The starting design is a 112-residue nanobody modelled against a coenzyme Q-binding protein COQ10 START domain-containing protein from Nitrosopumilales. All the structures and binding effects here are model predictions, so experiments might tell a different story.

Target sequence: MPKFSLERIIDAKRESVYNIFSDFENFPKLFPQHFPSIRVRSVRNNISVVEEYLRLGDKEFLIMAKHVSNSPTSHDVFVIGGDAKGSIFKEKFLELEKGTKVMVEVDFKIKGKLKISSLFGKNTYEQDYGKILDDFVKNAEN

Starting nanobody: EVQLVESGGGLVQAGGSLRLSCVASGIIDSFDNMAWYRQPPGNERDWVATILGDDIDYADSVKGRFTVSRDNAKNTLYLQMNSLEPEDTATYYCWDWDDSIWGQGTLVTVSS

Structure prediction before any mutation:
């Protein structure tokens, strides 16, 4: 089960970075190669239940996820159904003297046919997630 | 071991109706949390409807025309499709949110 941490320093104010990283309804427009489809099922306070496609490298995940947004400091994603059920993606946003540090912790639980693929293939999940993160950084530094 | 098998697809004229079935073969954890997706020829898979327990949601493009139902005694999920249009042409898949299982698909072709 892949577990990894990534971080990036972004030359933009924390609130602006947070808005880019947490605006998941806009991801299919901004990052269609990573998030082909997102549908919000429900919203209550700072919690959204979302049906989404996530593309990591050559693998595609259909998930139902709970997004917990604590602007401007954290955005946590809990996969409650679908391909990676039980996975957790935690994003923290730290204000720096110049710019913002984004820290991402991933606890990735793979089920079904994707588990079989992971056992036979090279584990590239950290690398592939890093590519997504790089695209977000690029967008946030526009 | 466990498979979801769709059936009921076929060729139908615009304005017609079809009823799709999705049946589980084997033992699954639950049949309560399911969805219908479709893949039009040459396009990506699109969401059609989701059922979570008693709560059912539909894509705007099918609201009022399509109805999801479930027969728990038969472990079967249904999609009743009325007032079919050529843009409904696709391979229809059922999806199990709890077990992460796709069905094999059933082709629906709507001719004008």
């Amino acid at each position: 089960m892949p577990k990894f941490s990534l971080e990036r320093i972004i030359d933009a104010k924390r609130e602006s970075v947070y808005n880019i990283f947490s605006d998941f309804e806009n991801f299919p427009k901004l990052f269609p190669q990573h998030f082909p489809s997102i549908r919000v099922r429900s919203v209550r306070n700072n919690i959204s239940v979302v049906e989404e496609y996530l593309r990591l490298g050559d693998k595609e995940f259909l998930i139902m996820a709970k997004h917990v947004s604590n602007s401007p400091t954290s955005h946590d994603v809990f996969v409650i159904g679908g391909d990676a059920k039980g996975s957790i993606f935690k994003e923290k946003f730290l204000e720096l003297e110049k710019g913002t540090k984004v820290m991402v912790e991933v606890d990735f639980k793979i089920k079904g046919k994707l588990k079989i693929s992971s056992l036979f293939g090279k584990n590239t999940y950290e690398q592939d997630y890093g590519k997504i993160l790089d695209d977000f950084v690029k967008n946030a530094e526009n | 071991e466990v498979q979801l098998v769709e059936s009921g697809g076929g060729l139908v004229q615009a304005g017609g109706s079809l009823r799709l079935s999705c049946v589980a073969s084997g033992i699954i954890d639950s049949f309560d949390n399911m969805a219908w997706y479709r893949q039009p020829p040459g396009n990506e898979r699109d969401w059609v409807a989701t059922i979570l327990g008693d709560d059912i949601d539909y894509a705007d493009s099918v609201k009022g025309r399509f109805t999801v139902s479930r027969d728990n005694a038969k472990n079967t999920l249904y999609l009743q499709m009325n007032s079919l249009e050529p843009e409904d042409t696709a391979t229809y898949y059922c999806w199990d949110w709890d077990d992460s299982i796709w069905g094999q698909g059933t082709l629906v072709t709507v001719s004008s």

Residues are numbered sequentially along each chain, not by an antibody scheme.

The nanobody sits across several target strands and the neighbouring loops. Its CDR2 faces a charged patch, where D55 forms a salt bridge with the target's R41, D57 pairs with R39 and R41, and T50 hydrogen-bonds to E51. In CDR3, W95 and W97 lie against the target's L62 and G82, while D98 and S100 reach the loop residues K85 and D83. The framework joins in too, with Y37 and W102 resting on the target's L62 and W47 on R39.

Each mutant is compared with its parent, the best design up to that point.

## Mutant 1: D55P

Could D55P, in CDR2, strengthen predicted binding to the target?

Result: No, it is predicted to weaken binding.

The parent's D55 holds the target's R41 through a salt bridge and a backbone hydrogen bond. With proline there, the model cannot place the nanobody with confidence. Proline restricts the backbone and lacks an amide hydrogen, so it may not suit the shape of this loop.

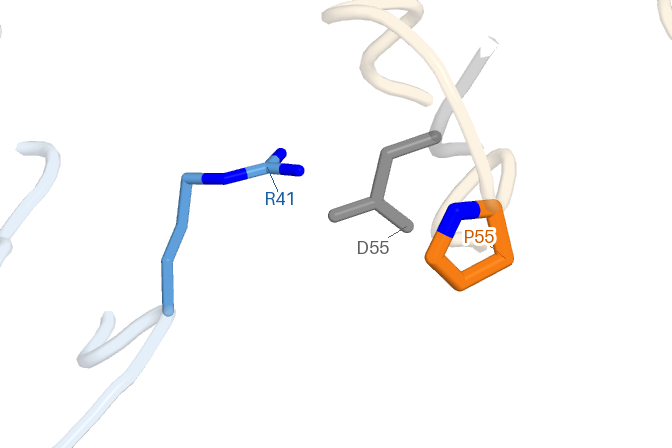
D55P beside the target's R41, with the old side chain in gray, the new one in orange and target residues in blue. Here and below, any dashes link polar atoms that lie close in one sampled model; the text follows the consensus of the predictions, so the two can differ.

## Mutant 2: D98I

Is D98I, in CDR3, expected to increase affinity?

Result: No, a decrease is expected.

D98 forms a salt bridge with K85 on a target loop. Isoleucine offers that lysine only hydrocarbon, and the mutant has no reliable docked position. The missing charge partner is a plausible cause.

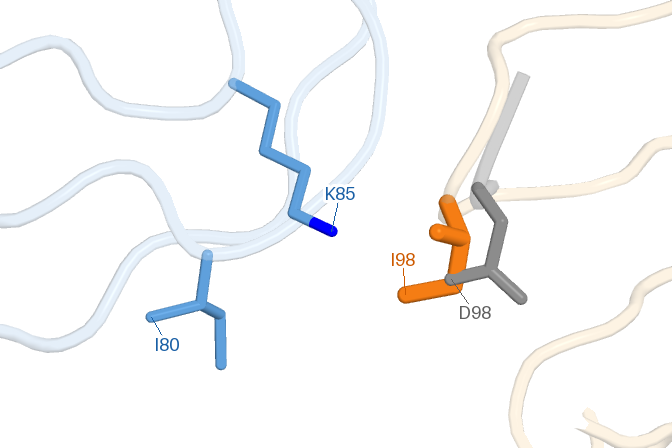
D98I with the target's I80 and K85.

## Mutant 3: D98V

How does predicted affinity change with D98V, a smaller side chain at the same spot?

Result: Predicted affinity falls.

Valine cannot pair with the target's K85 either, and the placement is again uncertain. Trimming the hydrophobic side chain is no remedy, which suggests that aspartate's charge or polarity matters here, although both replacements also branch close to the backbone.

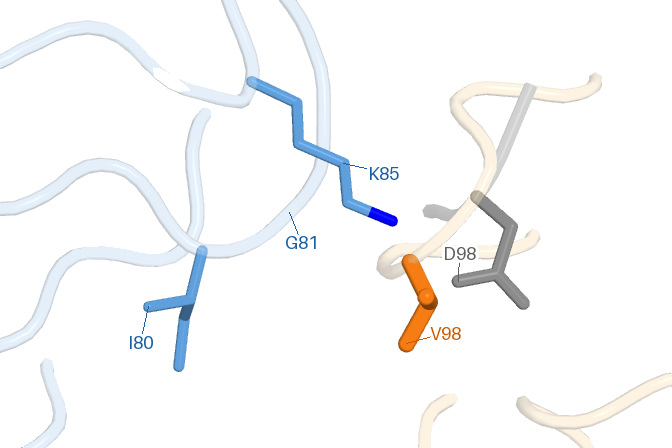
D98V with the target's I80, G81 and K85.

## Mutant 4: D55G

How is predicted binding affected by D55G?

Result: It isn't, really, and the starting design remains the parent.

Glycine gives up the salt bridge and backbone hydrogen bond, leaving only a glancing contact with the target's R41. Those interactions therefore seem dispensable in this parent, and proline's trouble more likely comes from its rigid ring.

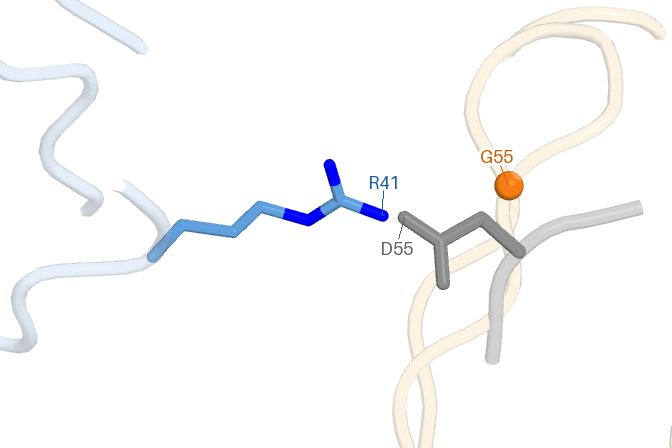
D55G with the target's R41.

## Mutant 5: D57Q

Could D57Q, further along CDR2, boost predicted binding?

Result: Yes, a large boost is predicted, and this mutant becomes the parent.

D57 makes salt bridges with the target's R39 and R41. Glutamine instead hydrogen-bonds to R39, lies against R41 and forms a hydrogen bond to the R41 backbone. It is longer than aspartate and can donate hydrogen bonds as well as accept them, which probably lets it engage the strand itself. An opposite charge is not automatically an arginine's best partner.

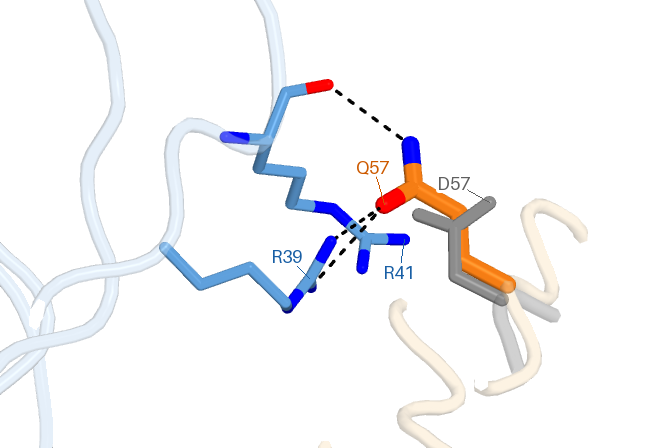
D57Q with the target's R39 and R41.

## Mutant 6: S100V

Is S100V, in CDR3, expected to raise affinity?

Result: No, a large drop is expected.

In the current parent, S100 nestles against the target's G82. Valine replaces its small polar side chain with a branched, greasy one, and the model no longer settles on a convincing complex. There may be little room so close to the target's backbone.

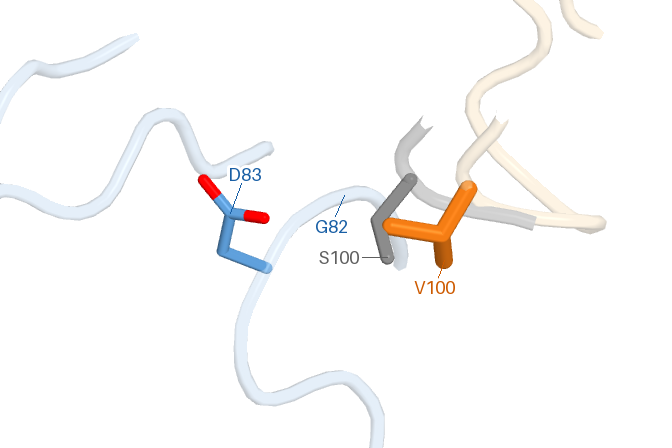
S100V with the target's G82 and D83.

## Mutant 7: N33L

What happens to predicted affinity with N33L, in CDR1?

Result: Predicted affinity falls sharply.

N33 has no consistent contact with the target, yet the leucine mutant cannot be docked with confidence. The contacts do not explain this. Asparagine might help shape the nanobody's own loops.

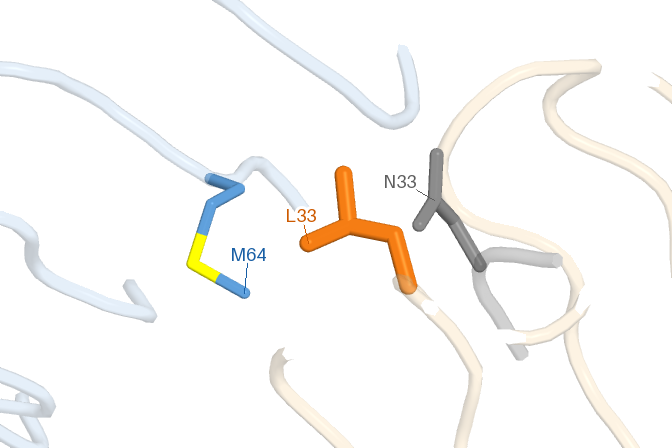
N33L with the target's M64.

## Mutant 8: T50D

How is predicted binding affected by T50D, in CDR2?

Result: Positively, and T50D joins D57Q in the parent.

T50 touches and hydrogen-bonds to the target's E51. Aspartate switches partners, forming salt bridges with R39 and R41 and resting against R41. The arginines appear to welcome a negative charge from this position.

The rest of the interface adjusts. The nanobody's Y37 takes over hydrogen bonding to E51, and W97 gains contact with the target's G81. These gains seem to outweigh the loss of Q57's hydrogen bond to R39 and of a salt bridge between framework E44 and the target's R55.

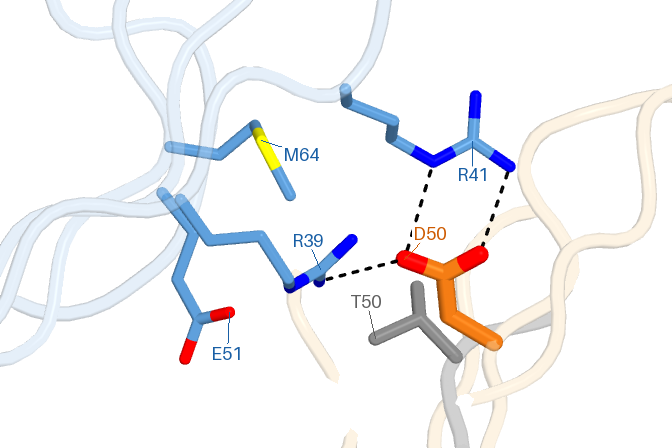
T50D with the target's R39, R41, E51 and M64.

## Mutant 9: Q57D

Could Q57D, restoring the original aspartate alongside D50, improve predicted binding?

Result: No, it is predicted to reduce binding, so glutamine stays.

Q57 lies along the target's R41 and hydrogen-bonds to its backbone. The restored aspartate only grazes R39 and R41, and the nanobody's L52 loses touch with the target's M64. With D50 already pairing with the arginines, another acid may have little to add, and it cannot replace glutamine's hold on the backbone.

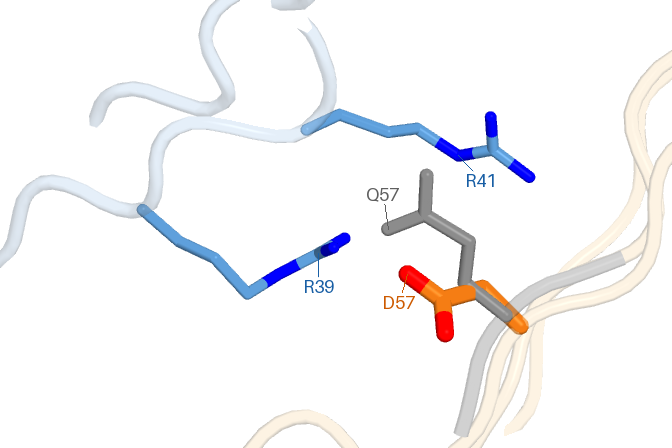
Q57D with the target's R39 and R41.

## Mutant 10: L52D

Is L52D, also in CDR2, expected to increase affinity?

Result: No, a steep decrease is expected.

L52 rests on the target's R41 and M64. Aspartate trades that packing for a salt bridge with R41, and the nanobody's N33 gains a hydrogen bond to the same arginine. Meanwhile D55 loses its salt bridge and backbone hydrogen bond to R41. The new acid seems mainly to displace an existing partner while sacrificing the hydrophobic cover over M64.

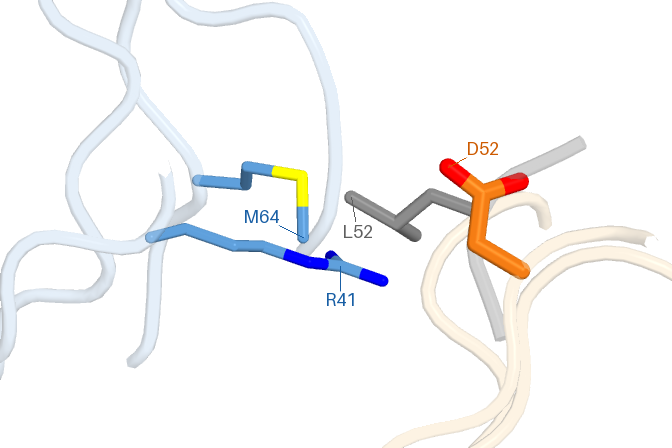
L52D with the target's R41 and M64.

## Mutant 11: W97F

How does predicted affinity respond to W97F, in CDR3?

Result: Predicted affinity drops a long way.

W97 spreads over the target's E51, L62, I63, M64, G81 and G82. Phenylalanine preserves the backbone-to-backbone hydrogen bond with G82 but packs only against M64, and L52 slips off M64 as well. Being aromatic is apparently not enough, as this surface seems to need tryptophan's broad double ring.

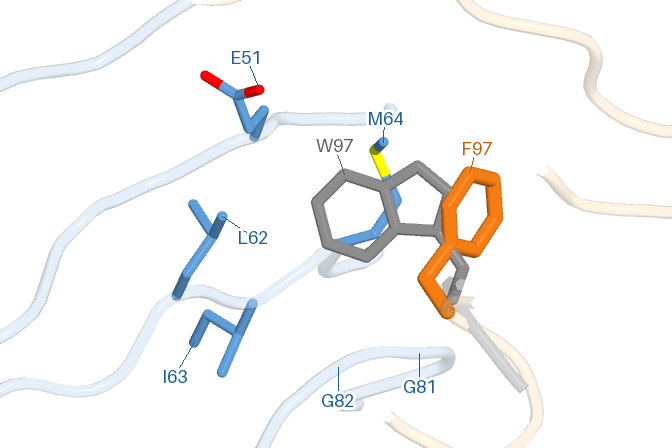
W97F with the target's E51, L62, I63, M64, G81 and G82.

## Mutant 12: W95N

What does W95N, nearby in CDR3, do to predicted binding?

Result: Predicted binding weakens.

W95 leans on the target's L62 and G82, whereas asparagine makes no lasting contact. A short polar side chain probably lacks both the reach and the nonpolar surface to cover the leucine.

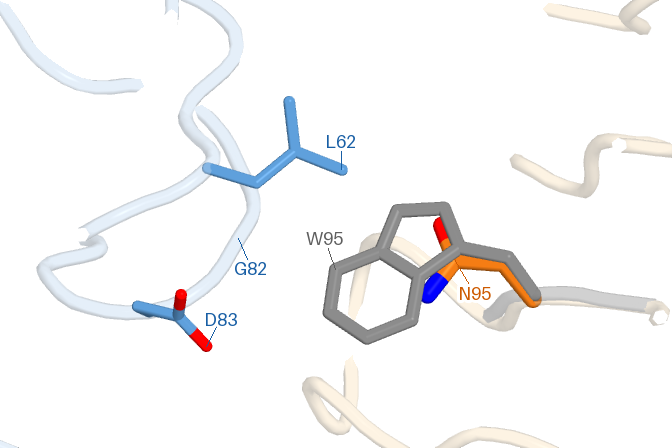
W95N with the target's L62, G82 and D83.

## Mutant 13: Q57I

Could Q57I strengthen predicted binding?

Result: No, it is predicted to weaken binding greatly.

Isoleucine still touches the target's R41, but glutamine's hydrogen bond to the backbone is gone. D50 also loses its salt bridge with R39, and D55 loses its salt bridge and backbone hydrogen bond to R41. New framework contacts, D46 pairing with R39 and W47 resting on R41, evidently do not compensate. Neither aspartate nor isoleucine has a side-chain hydrogen-bond donor, which may be why glutamine beats both.

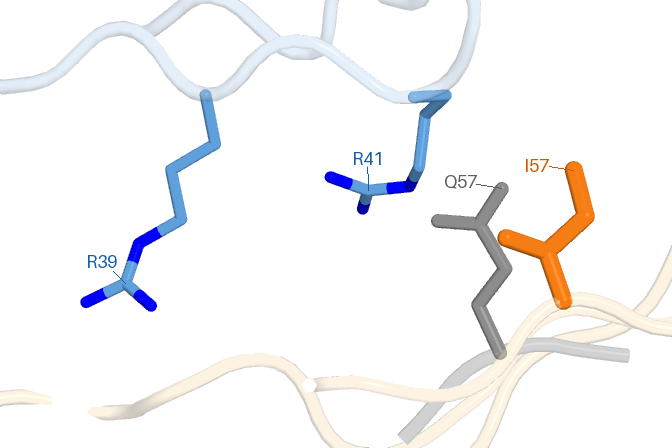
Q57I with the target's R39 and R41.

## Mutant 14: S100T

Is S100T expected to improve affinity?

Result: No, a decline is expected.

Threonine keeps serine's contact with the target's G82, adds a hydrogen bond to its backbone and touches D83. The contacts look richer, so they do not account for the decline. Threonine and valine both branch next to the backbone, which may be awkward here, with threonine's hydroxyl perhaps softening the cost.

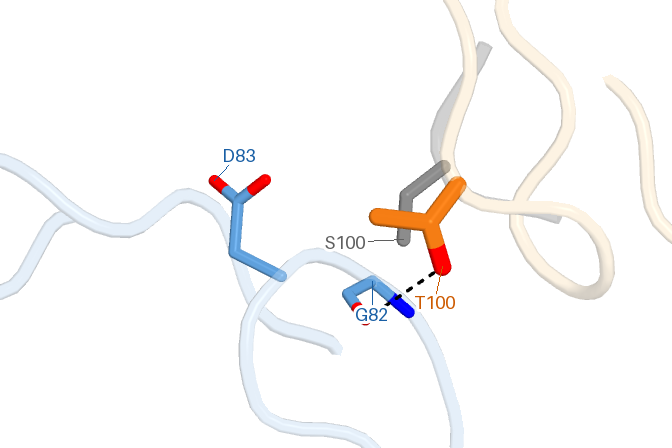
S100T with the target's G82 and D83.

## Mutant 15: L52F

How does predicted affinity change with L52F?

Result: Predicted affinity rises, and the mutation is kept.

Phenylalanine retains leucine's contacts with the target's R41 and M64 and extends to I80. Q57 regains its hydrogen bond to R39, while D50 stops packing against R41 and S100 against G82. Together with L52D, this suggests that the position calls for nonpolar surface, with the larger ring covering more of the methionine and isoleucine patch.

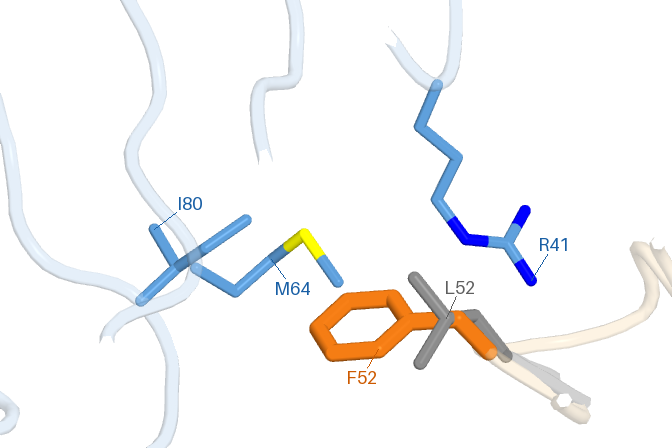
L52F with the target's R41, M64 and I80.

## What this target wants

The best design carries T50D, L52F and D57Q, all in CDR2. Its modelled interface is confident, and its predicted binding is far better than that of the starting nanobody.

Final nanobody: EVQLVESGGGLVQAGGSLRLSCVASGIIDSFDNMAWYRQPPGNERDWVADIFGDDIQYADSVKGRFTVSRDNAKNTLYLQMNSLEPEDTATYYCWDWDDSIWGQGTLVTVSS

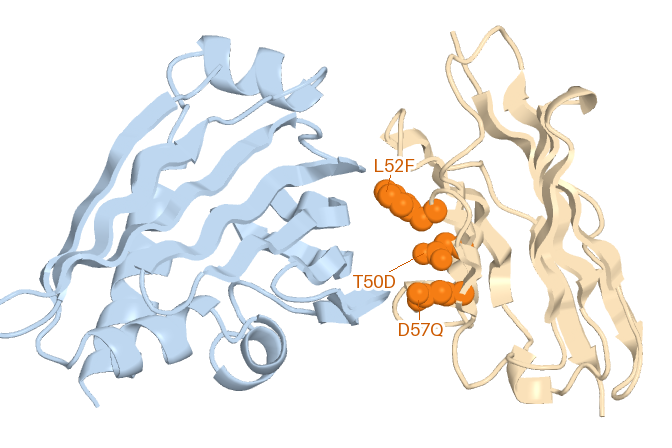
The whole final complex, with the target in pale blue, the nanobody in pale orange and the side chains that differ from the start as orange spheres.

Around the target's R39 and R41, the predictions favor a division of labor: an acid at nanobody position 50 to pair with the arginines, and glutamine at 57 to hydrogen-bond with R39 and the R41 backbone. Position 55 is less demanding, at least in the starting design, where glycine does about as well as aspartate.

Over the target's L62, M64, I80 and the glycines that follow, they favor large aromatic side chains. W97 covers the broadest area, F52 reaches I80, and W95 joins framework Y37 and W102 on L62. At the target's loop, they favor aspartate at 98 opposite K85 and a small serine at 100 beside D83.

The changes to avoid, by these predictions, are acids at 52 or 57, isoleucine at 57, proline at 55, smaller replacements for W95 or W97, and branched side chains at 98 or 100. N33 is also best kept, even without a steady contact of its own.